# Nanobody side chains at the surface of an acetyltransferase

The target was [ribosomal protein bS18]-alanine N-acetyltransferase from *Neptunicella marina*.

Target sequence: MSYANFLSCLSGKYFAFVAYQNEQLVGLYLAHQVLDELTLIEVGVAPEYRGKGYGKALMQHFEQQGVKRGAQQFWLEVRESNHIAIALYQSLDFSEIEIRKNYYPSENGHENAVVMSKFTF

Starting nanobody, numbered sequentially rather than by an antibody scheme: QVQLVESGGGLVQAGGSLRLSCVVSGSVSNVLITGWYRQAPGKQRELVAAIIKNGNTKYVDSVKGRFTISKDNAKKTVYLQMNSLKPEDTADYFCNLKSRDLPGGKVWGQGTQVTVSS

Every structure and every effect on binding described here was computed, not measured.

## CDR2, CDR3 and the target's strands

The first candidate carried I52V in CDR2, and predicted binding was greatly improved. Ile52 had rested against target Ile97 and Phe119, while the shorter valine kept Phe119. Elsewhere, the binder's framework gained contacts with target Gln73 and Leu35, and binder Lys98 lost its polar links to target Glu37 and Gln73. A smaller side chain may have let the framework settle closer. This became the parent sequence.

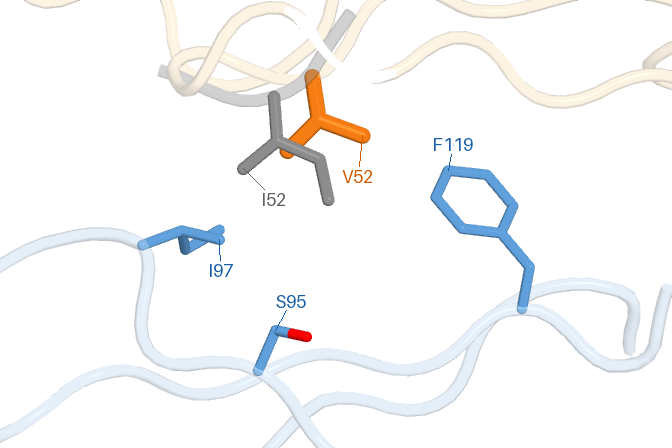
I52V, with the old side chain gray, the new one orange, and target Ser95, Ile97 and Phe119 blue. Dashes in these pictures mark polar contacts in a single prediction; a bond that most other predictions lack is treated as absent in the text.

R100K, in CDR3, reduced predicted binding. The binder's arginine had formed salt bridges with target Glu77 and Glu98, despite lying near the target's own Arg100. Lysine kept the charge but lost those bridges, although binder Lys53 picked up target Glu98. The parent sequence stood.

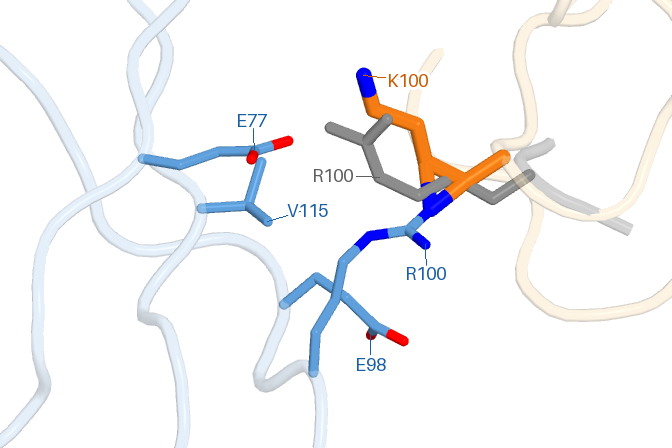
R100K beside target Glu77, Glu98 and Arg100.

Together, I33V in CDR1 and V52N were predicted to destabilize the complex severely, and no reliable binding arrangement emerged. Binder Ile33 had touched target Trp75 and Phe119, and Val52 had shared the latter ring. A polar amide may suit that aromatic surface poorly, but its effect was not isolated.

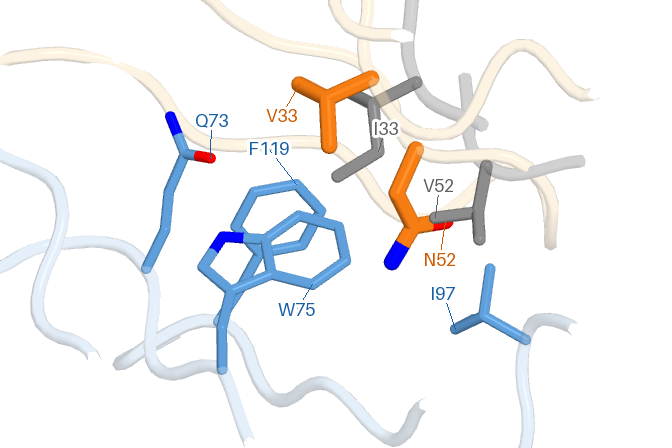
I33V and V52N near target Trp75, Ile97 and Phe119.

With Y59L in CDR2 and R100S, predicted binding was improved. Binder position 59 only grazed target Phe121 in either form. Ser100 traded arginine's salt bridges for a hydrogen bond to target Glu98 and removed a positive charge from beside target Arg100. Binder Lys53 and Lys98 also regained salt bridges, to target Glu98 and Glu37 respectively. Both replacements entered the parent sequence, though neither could be credited alone.

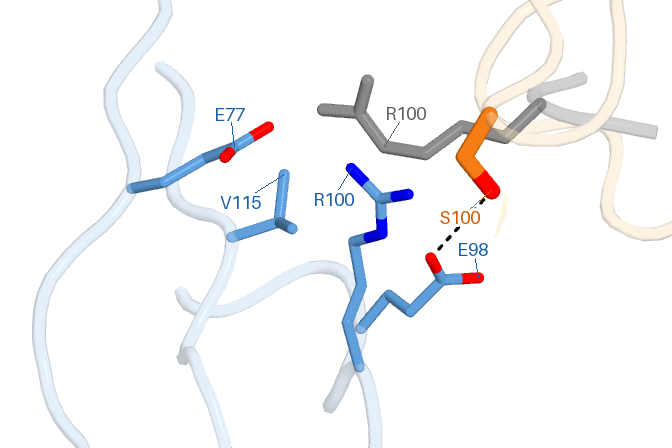
R100S with target Glu77, Glu98 and Arg100.

## Around target Trp75 and Phe119

The CDR2 pair A50M and V52R reduced predicted binding. Ala50 had just brushed target Phe119, and Val52 by now touched both that ring and target Ile97. Methionine reached target Asp36, Gln72 and Phe121, while arginine left Ile97 and hydrogen-bonded to the Phe121 backbone. The binder shifted, and its Ile33 lost target Trp75. The longer side chains seemed to win new contacts at the expense of the existing fit.

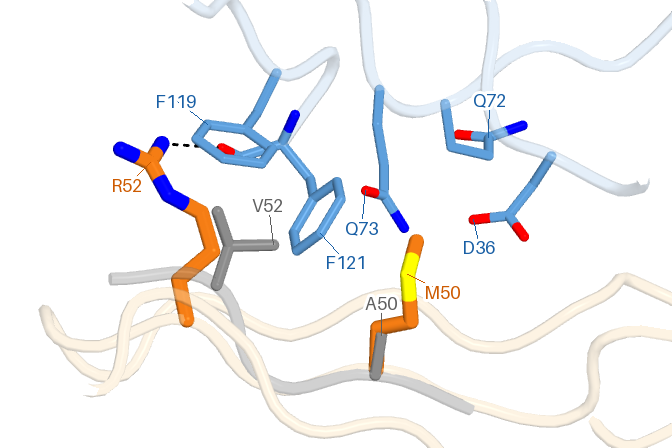
A50M and V52R near target Asp36, Gln72, Phe119 and Phe121, with the old binder laid onto the new pose.

L32R, in CDR1, was predicted to destabilize the complex greatly. Leu32 had nestled against target Trp75, Ile97 and Glu98, whereas the arginine variant could not be placed with confidence. Despite the nearby glutamate, this site probably called for a nonpolar side chain of the right shape.

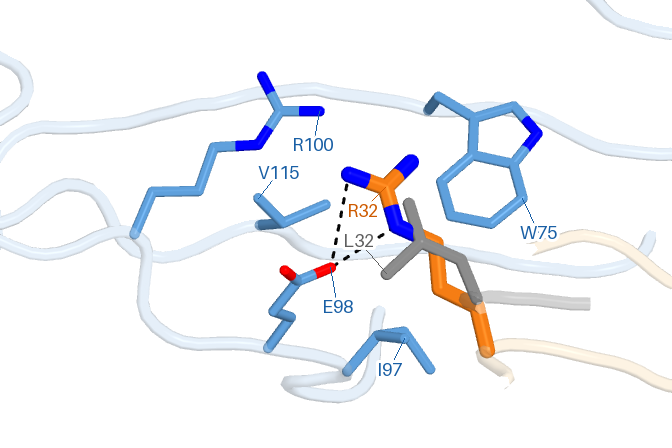
L32R among target Trp75, Ile97 and Glu98.

The next candidate combined I33V, S100R and K106H, and its predicted binding was improved. Val33 kept isoleucine's contacts with target Trp75 and Phe119. Binder Arg100 restored the salt bridge to target Glu98, along with the close approach to target Arg100. In the same loop, His106 replaced lysine's salt bridge to target Glu37 with a hydrogen bond. These contacts did not reveal which change helped, and all three were carried into the parent sequence.

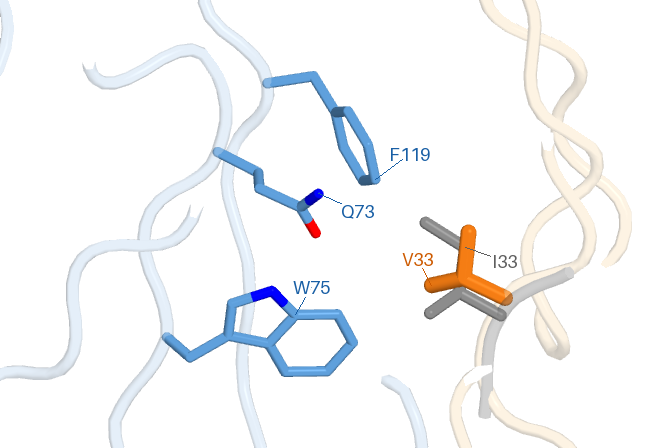
I33V with target Gln73, Trp75 and Phe119.

After A50G, predicted binding was sharply reduced. Alanine's light touch on target Phe119 disappeared, and binder Val33 lost that ring too. Even a marginal methyl group can matter, perhaps here by supporting neighboring side chains or keeping the backbone less flexible than glycine would.

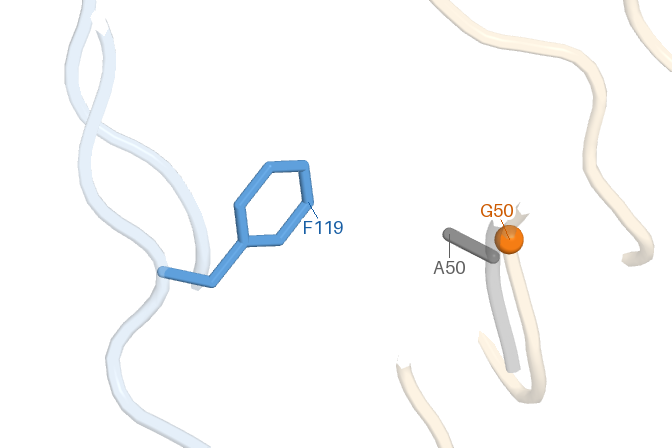
A50G next to target Phe119.

L32M with L59P was predicted to destabilize the complex markedly. Met32 kept target Trp75 but exchanged Glu98 for Ile97, and Pro59, like leucine, only skimmed target Phe121. Binder Leu47 lost its backbone hydrogen bond to target Gln72 and its contact with Phe119. Proline may have distorted the nearby backbone, though methionine could also have contributed.

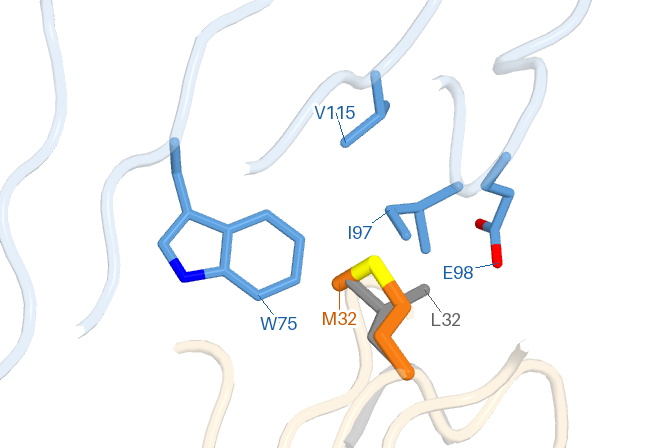
L32M beside target Trp75, Ile97 and Glu98.

## Target Glu37 and the neighboring aromatic surface

K98L, in CDR3, greatly reduced predicted binding. Lys98 had lain against target Trp75 while forming a salt bridge with target Glu37, and leucine kept only the tryptophan contact. Lysine probably suited this spot because it offers both a hydrocarbon stem for the ring and a positive tip for the acid.

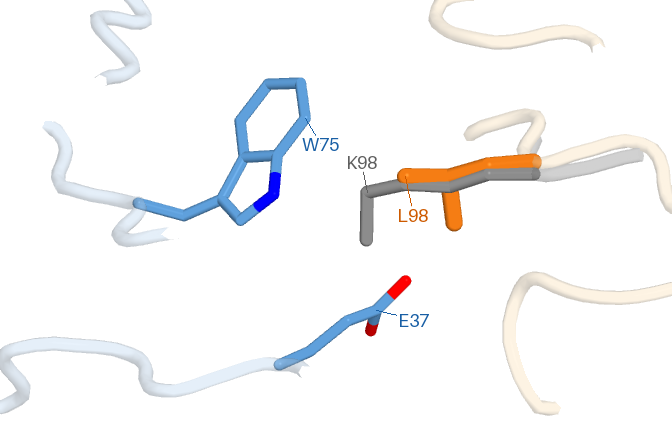
K98L with target Glu37 and Trp75.

A candidate bearing L32V, V52T and L59F had much reduced predicted binding and no dependable docked structure. In the parent sequence, Leu32 met target Trp75 and Glu98, Val52 met target Ile97 and Phe119, and Leu59 was peripheral. Shortening the first or adding a hydroxyl to the second could have spoiled nonpolar packing.

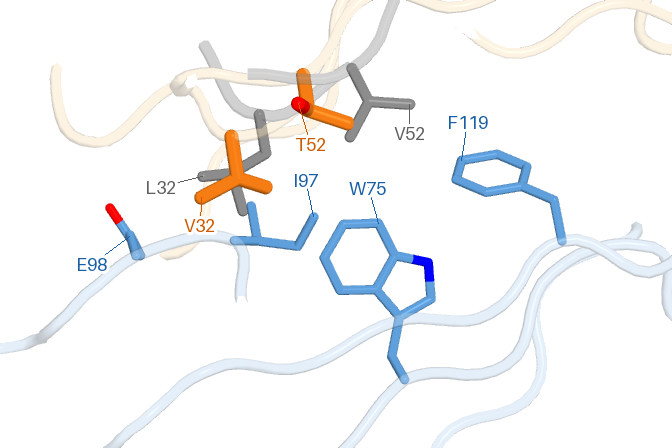
L32V and V52T near target Trp75, Ile97, Glu98 and Phe119.

Combining V33E, K98W and R100K was predicted to destabilize the complex severely, leaving the binder's position uncertain. The set put an acid where Val33 had faced target Trp75 and Phe119, removed the charge paired with target Glu37, and repeated the unfavorable lysine at binder position 100. Any of these might have contributed.

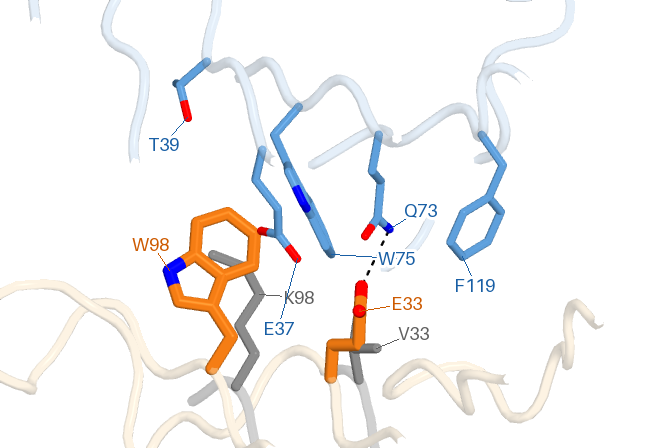
V33E and K98W with target Glu37, Trp75 and Phe119.

## Along target Ile97 and Glu98

With K53W and L59V, both in CDR2, predicted binding was greatly reduced, and the complex could not be modelled reliably. Lys53 had formed a salt bridge with target Glu98, while Leu59 scarcely reached target Phe121. Swapping a charge for a bulky ring was a plausible cause, but was not tested alone.

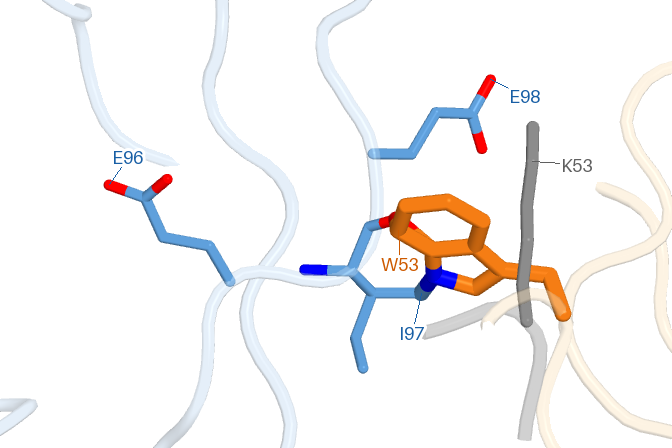
K53W beside target Glu96, Ile97 and Glu98.

K53R left predicted binding essentially unchanged. Arginine preserved the salt bridge to target Glu98 without lysine's packing against it, and binder Leu32 gained contact with target Ile97. Either positive side chain appeared to serve, and the parent sequence kept lysine.

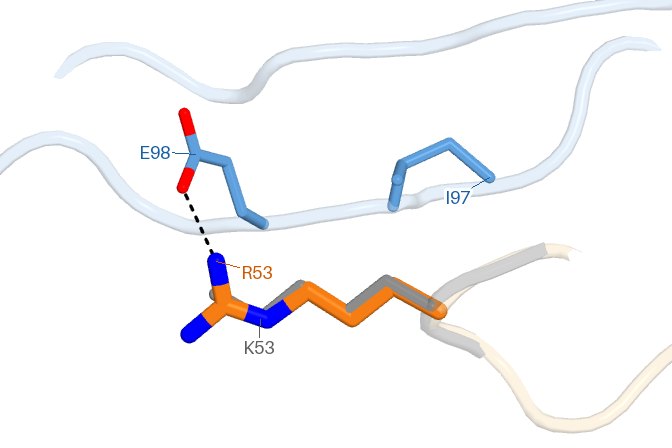
K53R with target Ile97 and Glu98.

L32D sharply reduced predicted binding, and no trustworthy arrangement was found. Aspartate would offer target Trp75 little of leucine's nonpolar surface and would bring a negative charge toward target Glu98. Since arginine had also fared poorly here, lost hydrophobic packing was the simpler inference.

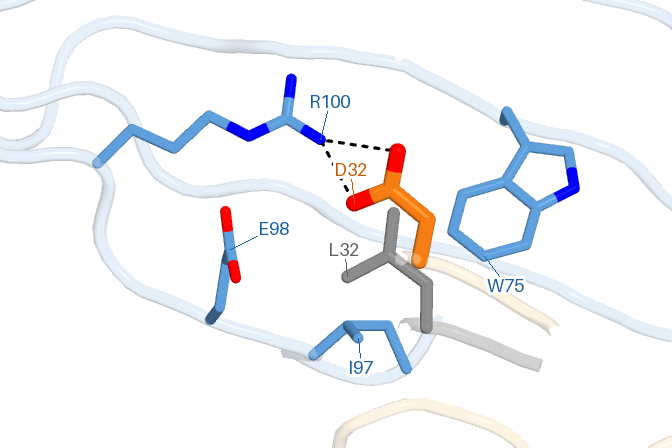
L32D among target Trp75, Ile97, Glu98 and Arg100.

The trio L32R, K53Y and L59I was predicted to destabilize the complex greatly. The new contacts could not be established, but both the leucine on target Trp75 and the lysine paired with target Glu98 were gone. L32R alone had produced a similar result, so this candidate said little about the other replacements.

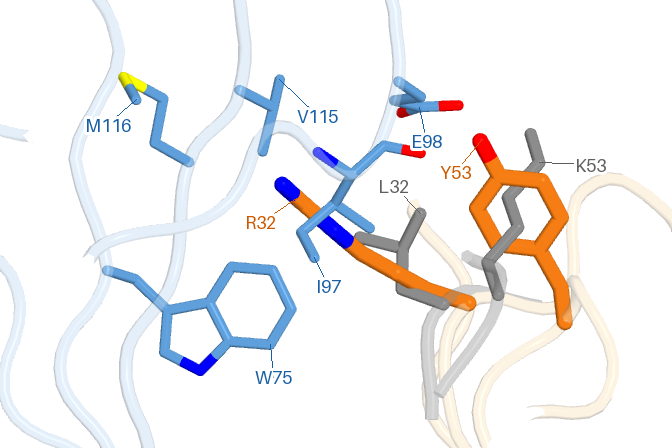
L32R and K53Y near target Trp75, Ile97 and Glu98, with the variant laid onto the earlier design's pose.

On its own, K53Y reduced predicted binding. Tyrosine gave up the salt bridge to target Glu98 and leaned on target Ile97, which binder Val52 and Asn54 no longer touched. The ring apparently displaced its neighbors while sacrificing a useful charge pair.

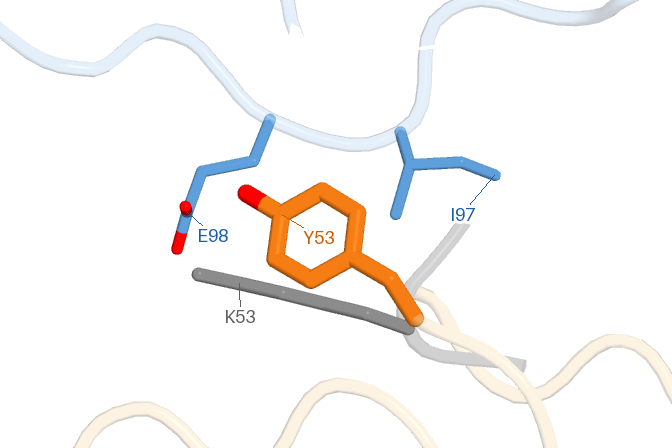
K53Y next to target Ile97 and Glu98.

## Where CDR1 and CDR3 meet target Trp75

For V33P, L59F and K98R together, predicted binding was greatly reduced. Pro33 lost valine's hold on target Trp75 and Phe119, and Phe59 stayed at the fringe of target Phe121. Arg98 kept lysine's contacts and added a hydrogen bond to target Thr39. However, the binder moved, and its Leu47 lost target Gln72 and Phe119. Proline may have disrupted the fit, though the three effects could not be separated.

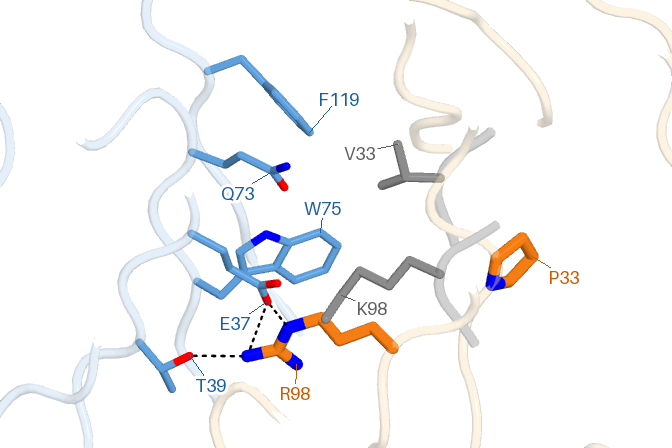
K98R and V33P with target Glu37, Thr39, Trp75 and Phe119.

## The whole interface

The best design came from the candidate combining I33V, S100R and K106H. It differed from the start by I33V, I52V, Y59L and K106H, with position 100 back at arginine. Its predicted binding was greatly improved over the starting nanobody, and its interface was modelled with confidence.

Final sequence: QVQLVESGGGLVQAGGSLRLSCVVSGSVSNVLVTGWYRQAPGKQRELVAAIVKNGNTKLVDSVKGRFTISKDNAKKTVYLQMNSLKPEDTADYFCNLKSRDLPGGHVWGQGTQVTVSS

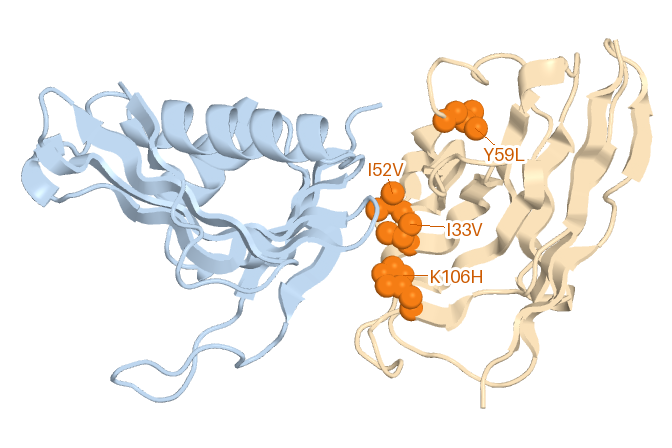
The final complex, with the target pale blue, the binder pale orange, and side chains that differ from the start as orange spheres.

The predictions favored closely fitting nonpolar side chains over target Trp75, Ile97 and Phe119: leucine at binder position 32, valine or isoleucine at 33, alanine at 50 and valine at 52. Only Val52 had a benefit shown in isolation. The framework also took part, with binder Leu47 on target Gln72, Phe119 and Phe121, and binder Tyr37, Arg45 and Trp108 around target Leu35.

Beside that surface, the predictions favored positive partners for the target's acids: binder Lys98 for target Glu37, and lysine or arginine at binder position 53 for target Glu98. At binder position 100, arginine outperformed lysine, but serine also appeared in an improved candidate, so charge did not seem essential there. Neither did it at binder position 106, where histidine supplied a hydrogen bond.

The predictions argued against a charge at binder position 32, glycine at 50, an aromatic ring at 53 and loss of the charge at 98. Long side chains at 50 and 52, polar ones at 52, and proline at 33 or 59 also looked unfavorable, although those were tried only in combinations.